Engineer: The target is the sulfur reduction protein DsrE from Thermoplasmatales: MKVVIQVSEKEKIPMGNIVGTHIAVLKDVETVEVVFLESAIIATTHEDMIKPLLEDKKIIVMACRTSMEMNNIKETDLVKGVSATPMGGFIEIVRRQQEGWYYIHV

The starting minibinder is: NNKTAEEVMEIAERLVKEYGIEPEAASFIKSIILFVLEKQGYDDLKEHVKKLVGKYKKGTNLYLFFRDLYKELNN

This is the structural model for those sequences.
């Protein structure tokens, strides 16, 4: 199964790391996508905040493009291994659910 | 011997208190441990916990939690 995880609050970044890494260890989980939005976008420019996620090959780390724009974050500012969503982060989450992914809000 | 779900949860709760694991994190971690034990079995739980020891920096509270949990599961 595939899981998309929403992390929208800066204070929840540590819990987002825990949820992402622990779900990814489950046998039946093929892919985990962690989407950082709103105040949590700061994690996508600070490797130390999200290093456990970046070190797991099952985990895709995504930065909400809208949140990047509102915080003056360019794609070149993103930590290596983080991708910007094609559009907004909420649309990314809707799209994954339409593809049959399970949804977790941290 | 393989421990029961009740025994594993009692161990997990003791280790949560010992290492001061944050309540929301503790609640999630215990739920995953119970899920793995009940859905995948005791050997899979040991493997799951062993992998998590390797994900945490030595000396952190979560490293110590999973290290000691793994030890208890093998006891």
């Amino acid at each position: 199964m595939k899981v998309v995880i929403q992390v929208s609050e800066k204070e929840k970044i540590p819990m987002g790391n825990i949820v992402g890494t622990h779900i990814a260890v489950l046998k039946d989980v093929e892919t985990v996508e962690v989407v950082f939005l709103e105040s949590a976008i700061i994690a996508t420019t600070h490797e130390d905040m999200i290093k456990p996620l970046l070190e797991d090959k099952k985990i895709i780390v995504m930065a909400c493009r809208t949140s990047m724009e509102m915080n003056n974050i360019k794609e070149t500012d993103l930590v290596k291994g983080v991708s910007a969503t094609p559009m907004g982060g909420f649309i990314e989450i809707v799209r994954r659910q339409q593809e049959g992914w399970y949804y977790i809000h941290v | 011997n393989n421990k029961t779900a009740e025994e594993v949860m009692e161990i997990a709760e003791r280790l949560v208190k010992e290492y001061g694991i944050e309540p929301e994190a503790a609640s999630f971690i215990k739920s995953i441990i119970l899920f793995v034990l009940e859905k995948q079995g005791y050997d899979d739980l040991k493997e799951h916990v062993k992998k998590l020891v390797g994900k945490y920096k030595k000396g952190t509270n979560l490293y110590l939690f999973f290290r000691d949990l793994y030890k208890e599961l093998n006891n």

Analyst: Every structure and outcome here is a model's prediction of the interface, with nothing measured in a lab.

Engineer: The first design changes binder Glu24 to Met and Ala25 to Leu. Glu24 forms a salt bridge with target Lys12 and rests against Met15, while Ala25 grazes target Met15 and Ile18. How does it fare?

Analyst: It is expected to be a much weaker binder than the starting design, which remains our template, the best design so far. No reliable pose emerges. Losing the charge pair or crowding the helix could be responsible, but the two substitutions cannot be separated.

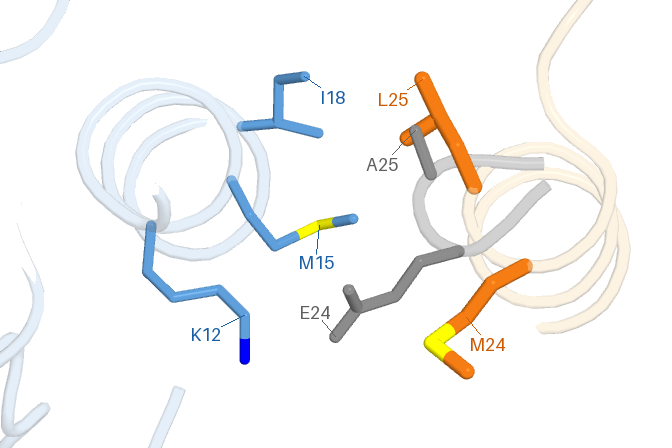
Binder Glu24 to Met and Ala25 to Leu near target Lys12, Met15 and Ile18, with old side chains gray, new ones orange and target residues blue. Throughout, dashed lines are the polar contacts of just the one model drawn; the description keeps to bonds found in a majority of the models.

Engineer: What about binder Ala25 to Trp alone, at that same light contact with target Met15 and Ile18?

Analyst: Predicted binding is about the same, so the template stays. The indole lies against target Pro14, Met15 and Ile18. There seems to be room for bulk here, though filling it brings no clear gain.

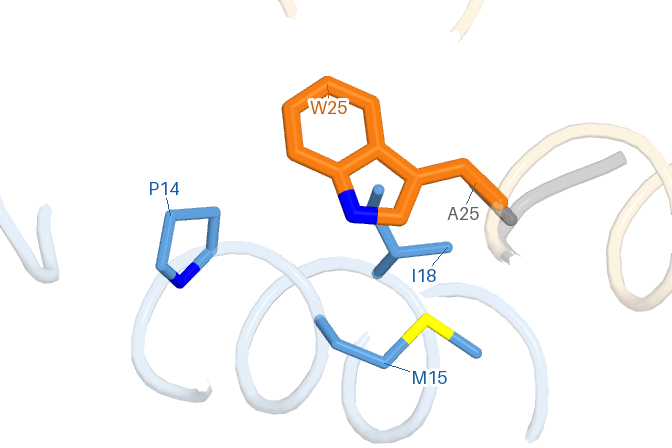
Binder Ala25 to Trp beside target Pro14, Met15 and Ile18.

Engineer: Binder Phe28, in helix 2, nestles among target Met15, Ile18, Val19, His22 and Ile23. What does Phe28 to Trp do?

Analyst: It is computed to be strongly unfavorable, and the binder has no dependable placement. The larger ring system may not fit this mostly hydrophobic patch on the target helix.

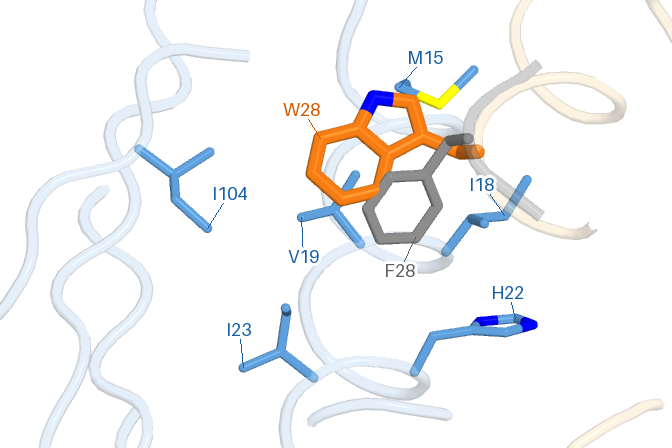
Binder Phe28 to Trp with target Met15, Ile18, Val19, His22, Ile23 and Ile104.

Engineer: And binder Phe28 to Asp with Ile32 to Asp? Phe28 covers that patch, and Ile32 leans on target Leu26.

Analyst: This is a far poorer predicted binder, with no trustworthy pose. Carboxylates are costly to strip of water and bury against nonpolar side chains, which probably explains it, although each substitution's share is unknown.

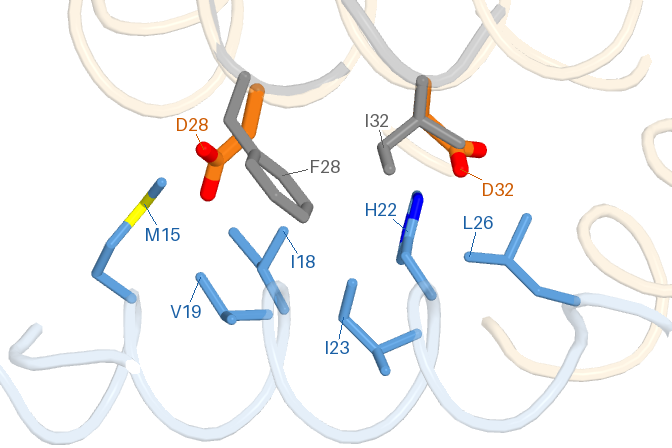
Binder Phe28 to Asp and Ile32 to Asp, laid onto the template's pose, with target Met15, Ile18, Val19, His22, Ile23 and Leu26.

Engineer: Next is binder Phe28 to Met with Val36 to Met. Phe28 sits in the same patch, and Val36 only brushes target Leu26.

Analyst: The pair is expected to be a much weaker binder, and its position on the target is uncertain. Both new side chains are nonpolar, so hydrophobicity alone appears insufficient.

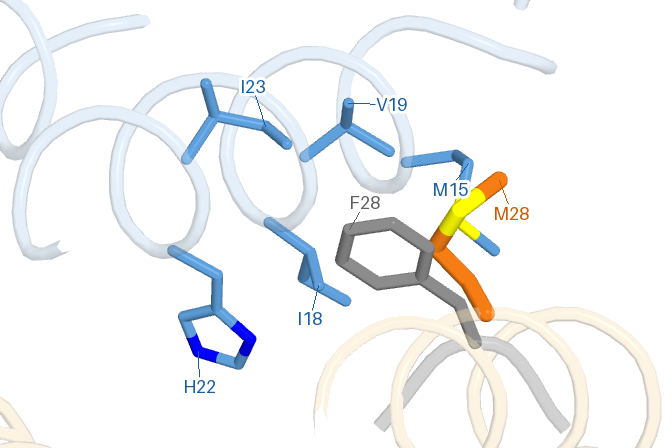
Binder Phe28 to Met with target Met15, Ile18, Val19, His22 and Ile23.

Engineer: In binder helix 3, Asp44 lies against target Lys27 and forms a salt bridge with it, while His48 touches target Val25. What about Asp44 to Gly with His48 to Gln?

Analyst: That is a poorer predicted binder, so the template stands. Gly44 makes no lasting contact, while Gln48 still meets target Val25. Binder Lys51 leaves Val25 as Leu52 reaches it, binder Ile32 picks up target His22, and binder Gln40 hydrogen bonds to the target Lys27 backbone. These gains may not repay the lost salt bridge, and glycine also tends to destabilize helices, but neither substitution is isolated.

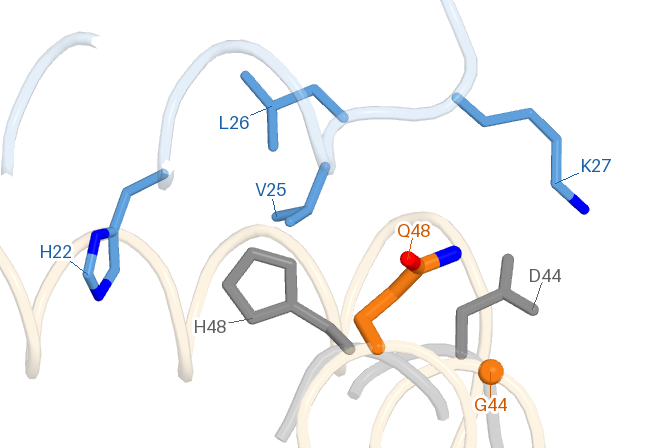
Binder Asp44 to Gly and His48 to Gln near target His22, Val25, Leu26 and Lys27.

Engineer: Suppose binder Phe28 to Leu, in the hydrophobic patch, comes with Tyr56 to Phe. Tyr56 is a loop residue that hydrogen bonds to target His22.

Analyst: The combination is computed to be highly unfavorable, without a credible pose. It removes both an aromatic ring from the patch and a hydrogen-bonding hydroxyl, and either loss could matter.

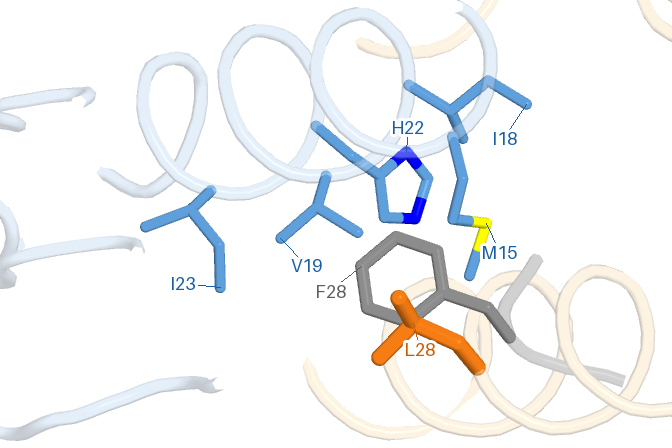
Binder Phe28 to Leu with target Met15, Ile18, Val19, His22 and Ile23.

Engineer: What about binder Phe28 to Met by itself, replacing the ring that spans target Met15 to Ile23?

Analyst: It is a far poorer predicted binder, again with no settled placement. This substitution alone is therefore enough for a drop like the one seen alongside Val36 to Met. A flexible chain probably cannot reproduce the broad, flat face of the ring.

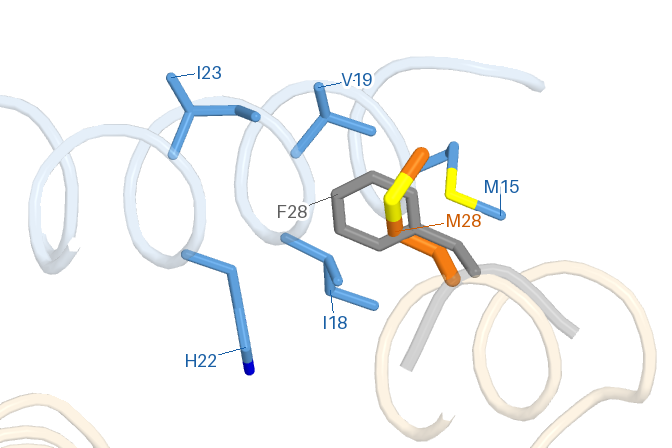
Binder Phe28 to Met on its own, with target Met15, Ile18, Val19, His22 and Ile23.

Engineer: And binder Phe28 to Tyr, which adds a hydroxyl to the ring in that patch?

Analyst: It is expected to be a much weaker binder, with no reliable pose. The hydroxyl may lack room or a polar partner. Taken with Trp and Met, this suggests the site selects for the size, shape and nonpolar character of Phe together.

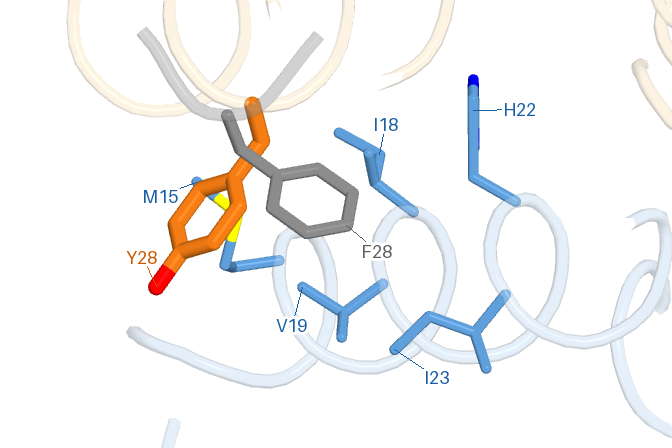
Binder Phe28 to Tyr with target Met15, Ile18, Val19, His22 and Ile23.

Engineer: Binder Phe66, in helix 4, rests on target His22. How does Phe66 to Tyr come out?

Analyst: It is computed to be favorable and becomes the template. Tyr66 keeps the packing and adds a hydrogen bond to target His22, whose imidazole likely gives the hydroxyl a suitable partner. Binder Ile32 also reaches His22, and binder Gln40 and His48 hydrogen bond to the backbones of target Lys27 and Val25, respectively. Binder Lys51 loses its contact with Val25.

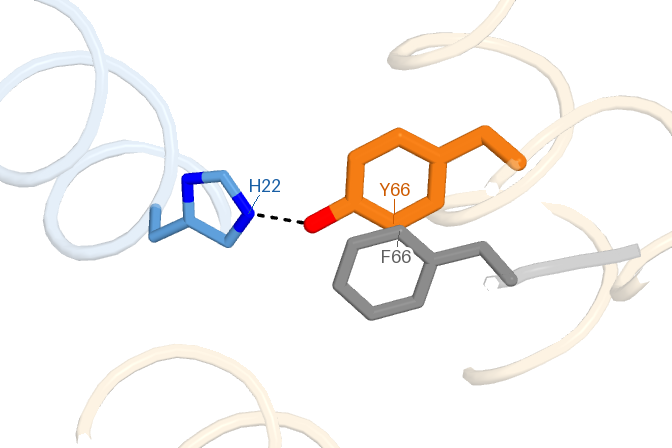
Binder Phe66 to Tyr beside target His22.

Engineer: On that template, take binder Gln40 to Tyr with Lys55 to Ala. Gln40 touches target Lys27 and bonds to its backbone. Lys55 contacts target Thr21 and Pro52, bonds to the Pro52 backbone and forms a salt bridge with Asp56.

Analyst: Predicted binding is essentially unchanged, and neither substitution is kept. Tyr40 lies along target Lys27 and Asp28 and hydrogen bonds to Asp28, while Ala55 hardly reaches target Pro52. Binder Ile32 leaves target Leu26, and binder His48 loses its backbone bond. Gains and losses may cancel, or both substitutions may matter little.

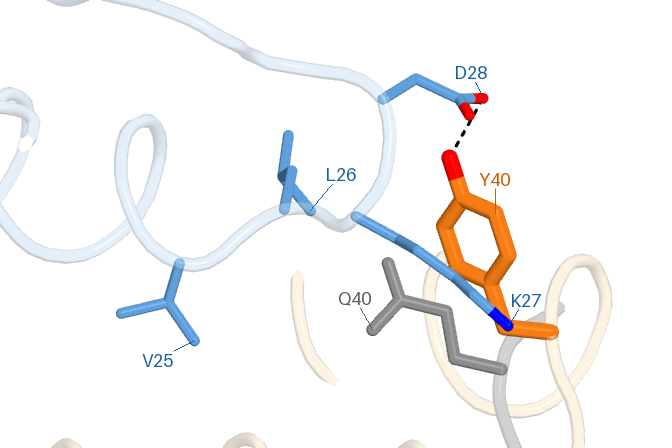
Binder Gln40 to Tyr near target Val25, Leu26, Lys27 and Asp28.

Engineer: What if binder Lys55 to Tyr alone replaces those contacts with target Thr21, Pro52 and Asp56?

Analyst: It is computed to be roughly neutral, so Lys55 stays. Tyr55 touches target Thr21, Pro52, Glu55 and Asp56, and hydrogen bonds to Asp56. Packing plus a neutral hydrogen bond can apparently stand in for the salt bridge.

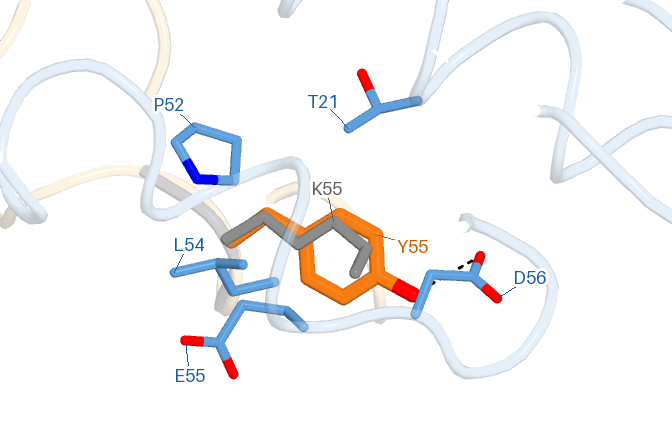
Binder Lys55 to Tyr with target Thr21, Pro52, Leu54, Glu55 and Asp56.

Engineer: Now binder Phe28 to Tyr comes with Asp44 to Glu. Phe28 still occupies the hydrophobic patch, and Asp44 pairs with target Lys27.

Analyst: The result is a much poorer predicted binder. Tyr28 meets target Met15, Ile18, Val19 and His22 but misses Ile23. Glu44 touches target Lys27 without the salt bridge, and binder Gln40 loses its bond to that residue's backbone. The drop fits the earlier Tyr28 result, though the longer acid may contribute.

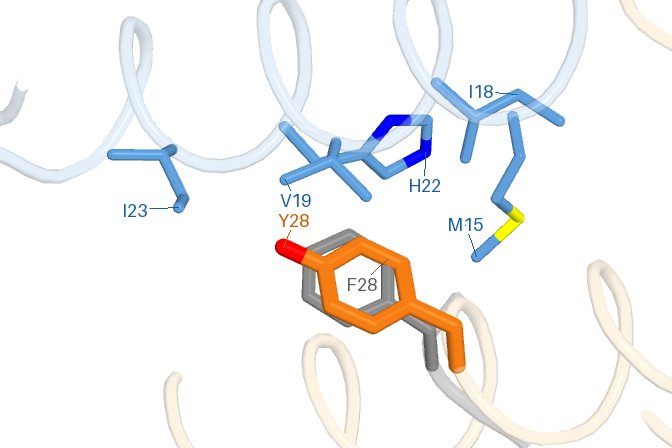
Binder Phe28 to Tyr with target Met15, Ile18, Val19, His22 and Ile23.

Engineer: Consider binder Leu52 to Thr with Lys55 to Ser. Leu52 sits against target Thr21 and His22, and Lys55 reaches target Thr21, Pro52 and Asp56.

Analyst: That design is expected to be a far weaker binder. Thr52 only skims target His22, Ser55 keeps just target Pro52, and binder His48 loses its backbone bond. Since Ala55 was tolerated in another pairing, I suspect the lost leucine packing, but no design tests that alone.

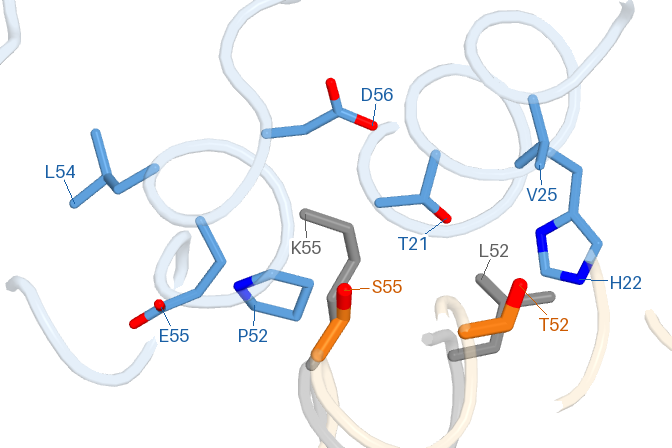
Binder Leu52 to Thr and Lys55 to Ser near target Thr21, His22, Val25, Pro52, Leu54, Glu55 and Asp56.

Engineer: Binder Ile29, in helix 2, contacts target Ile18 and His22. What happens with Ile29 to Gln?

Analyst: It is computed to be strongly unfavorable, leaving the pose unresolved. A polar amide probably suits this nonpolar contact poorly, and it might also disturb the packing of the binder's own helices.

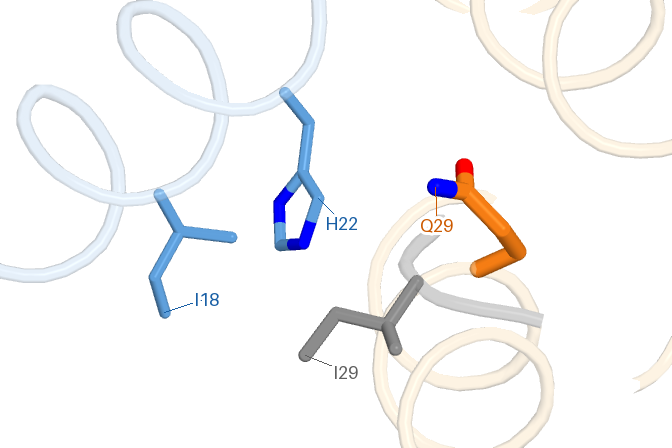
Binder Ile29 to Gln beside target Ile18 and His22.

Engineer: What about binder Gln40 to Tyr with His48 to Tyr? Gln40 touches target Lys27 and His48 touches target Val25, each also bonding to its partner's backbone.

Analyst: This is expected to be a much stronger binder and becomes the template. Tyr40 again lies on target Lys27 and Asp28, with a hydrogen bond to Asp28. Tyr48 covers target Val25 and Leu26 and bonds to the His22 backbone. Binder Lys51 regains Val25, while binder Ile29, Lys55 and Tyr56 lose packing with target Ile18, Thr21 and Pro52, respectively. Each tyrosine seems to supply both a broad contact surface and a polar anchor. Tyr40 gave no net gain alongside Ala55, which hints at Tyr48, but only the pair can be credited.

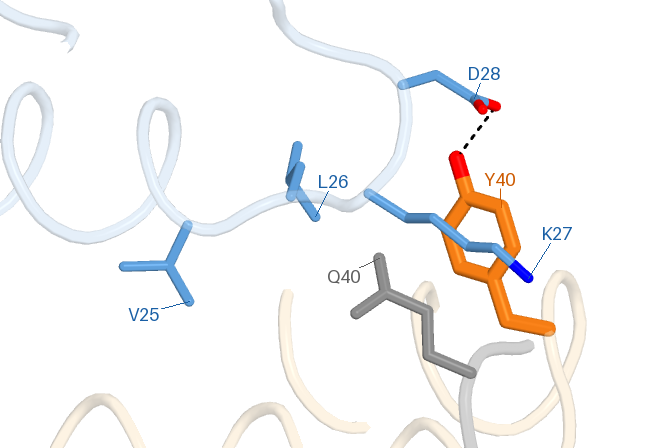
Binder Gln40 to Tyr near target Val25, Leu26, Lys27 and Asp28.

Engineer: From there, take binder Val36 to Ala with Lys57 to Glu. Val36 grazes target Leu26, and Lys57, in a loop, has no lasting target contact.

Analyst: It is a comparable predicted binder, so the template holds. Ala36 still brushes target Leu26, and Glu57 makes no consistent contact. Binder Ile32 gains target Ile23 and binder Leu52 gains target Val25, with no evident benefit. Both substituted positions appear peripheral.

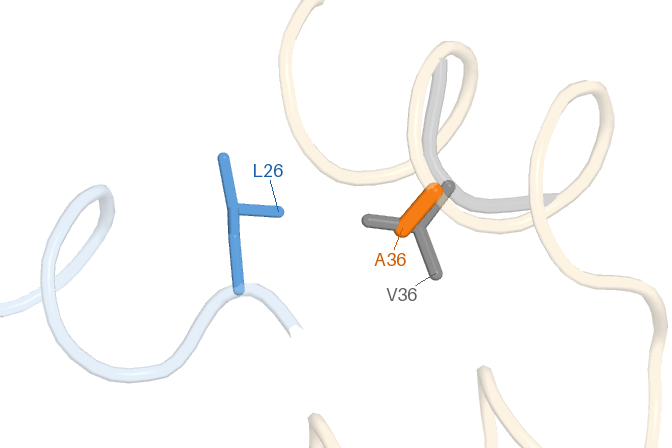
Binder Val36 to Ala beside target Leu26.

Engineer: Binder Phe35 rests against target Leu26. What does Phe35 to Tyr do?

Analyst: Predicted binding stays about level, and Phe35 is kept. Tyr35 makes the same contact with target Leu26. Its hydroxyl finds no hydrogen bond to the target, which may be why it adds nothing.

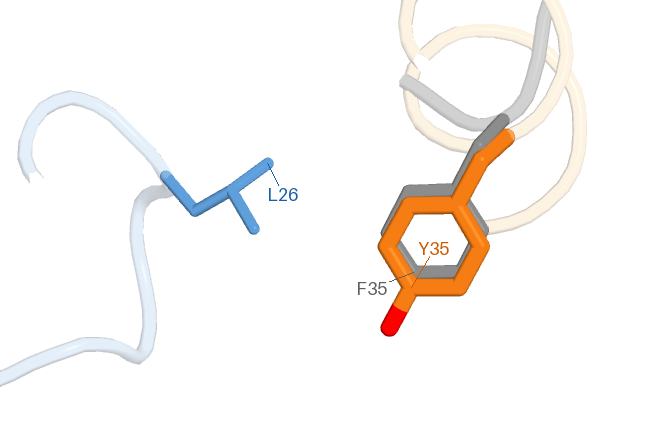
Binder Phe35 to Tyr beside target Leu26.

Engineer: Which design is best overall?

Analyst: The one carrying Phe66 to Tyr, Gln40 to Tyr and His48 to Tyr. It is expected to be a much stronger binder than the start, and its interface is modelled with confidence.

Its sequence is: NNKTAEEVMEIAERLVKEYGIEPEAASFIKSIILFVLEKYGYDDLKEYVKKLVGKYKKGTNLYLFYRDLYKELNN

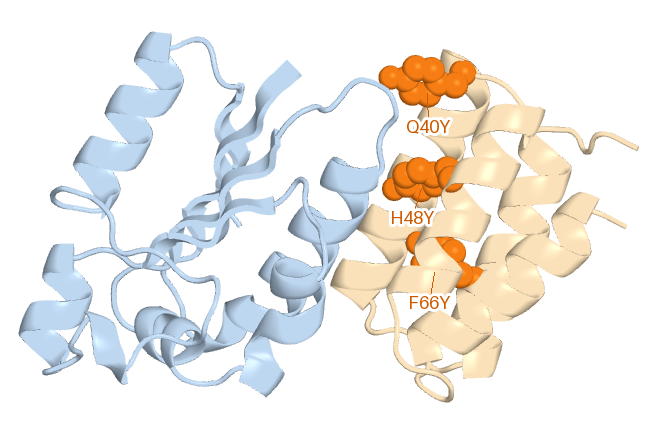
The final complex, with the target pale blue, the binder pale orange and the side chains that differ from the start as orange spheres.

Engineer: So what does this target want from a binder?

Analyst: The predictions favor a closely fitted hydrophobic center: binder Phe28 against target Met15, Ile18, Val19, His22 and Ile23, supported by nonpolar Ile29 and probably Ile32 and Leu52. Around it, they favor tyrosines whose hydroxyls find partners: binder Tyr66 with target His22 and, as a pair, binder Tyr48 with the His22 backbone and Tyr40 with target Asp28. Binder Glu24 and Asp44 look worth keeping opposite target Lys12 and Lys27, though neither was changed alone.

Binder positions 25, 35, 36, 55 and 57 tolerate at least some substitutions, with no predicted gain. The predictions argue against replacing Phe28, even with another aromatic, against putting polar or charged groups into the hydrophobic center, and against shortening binder Leu52 and Lys55 together.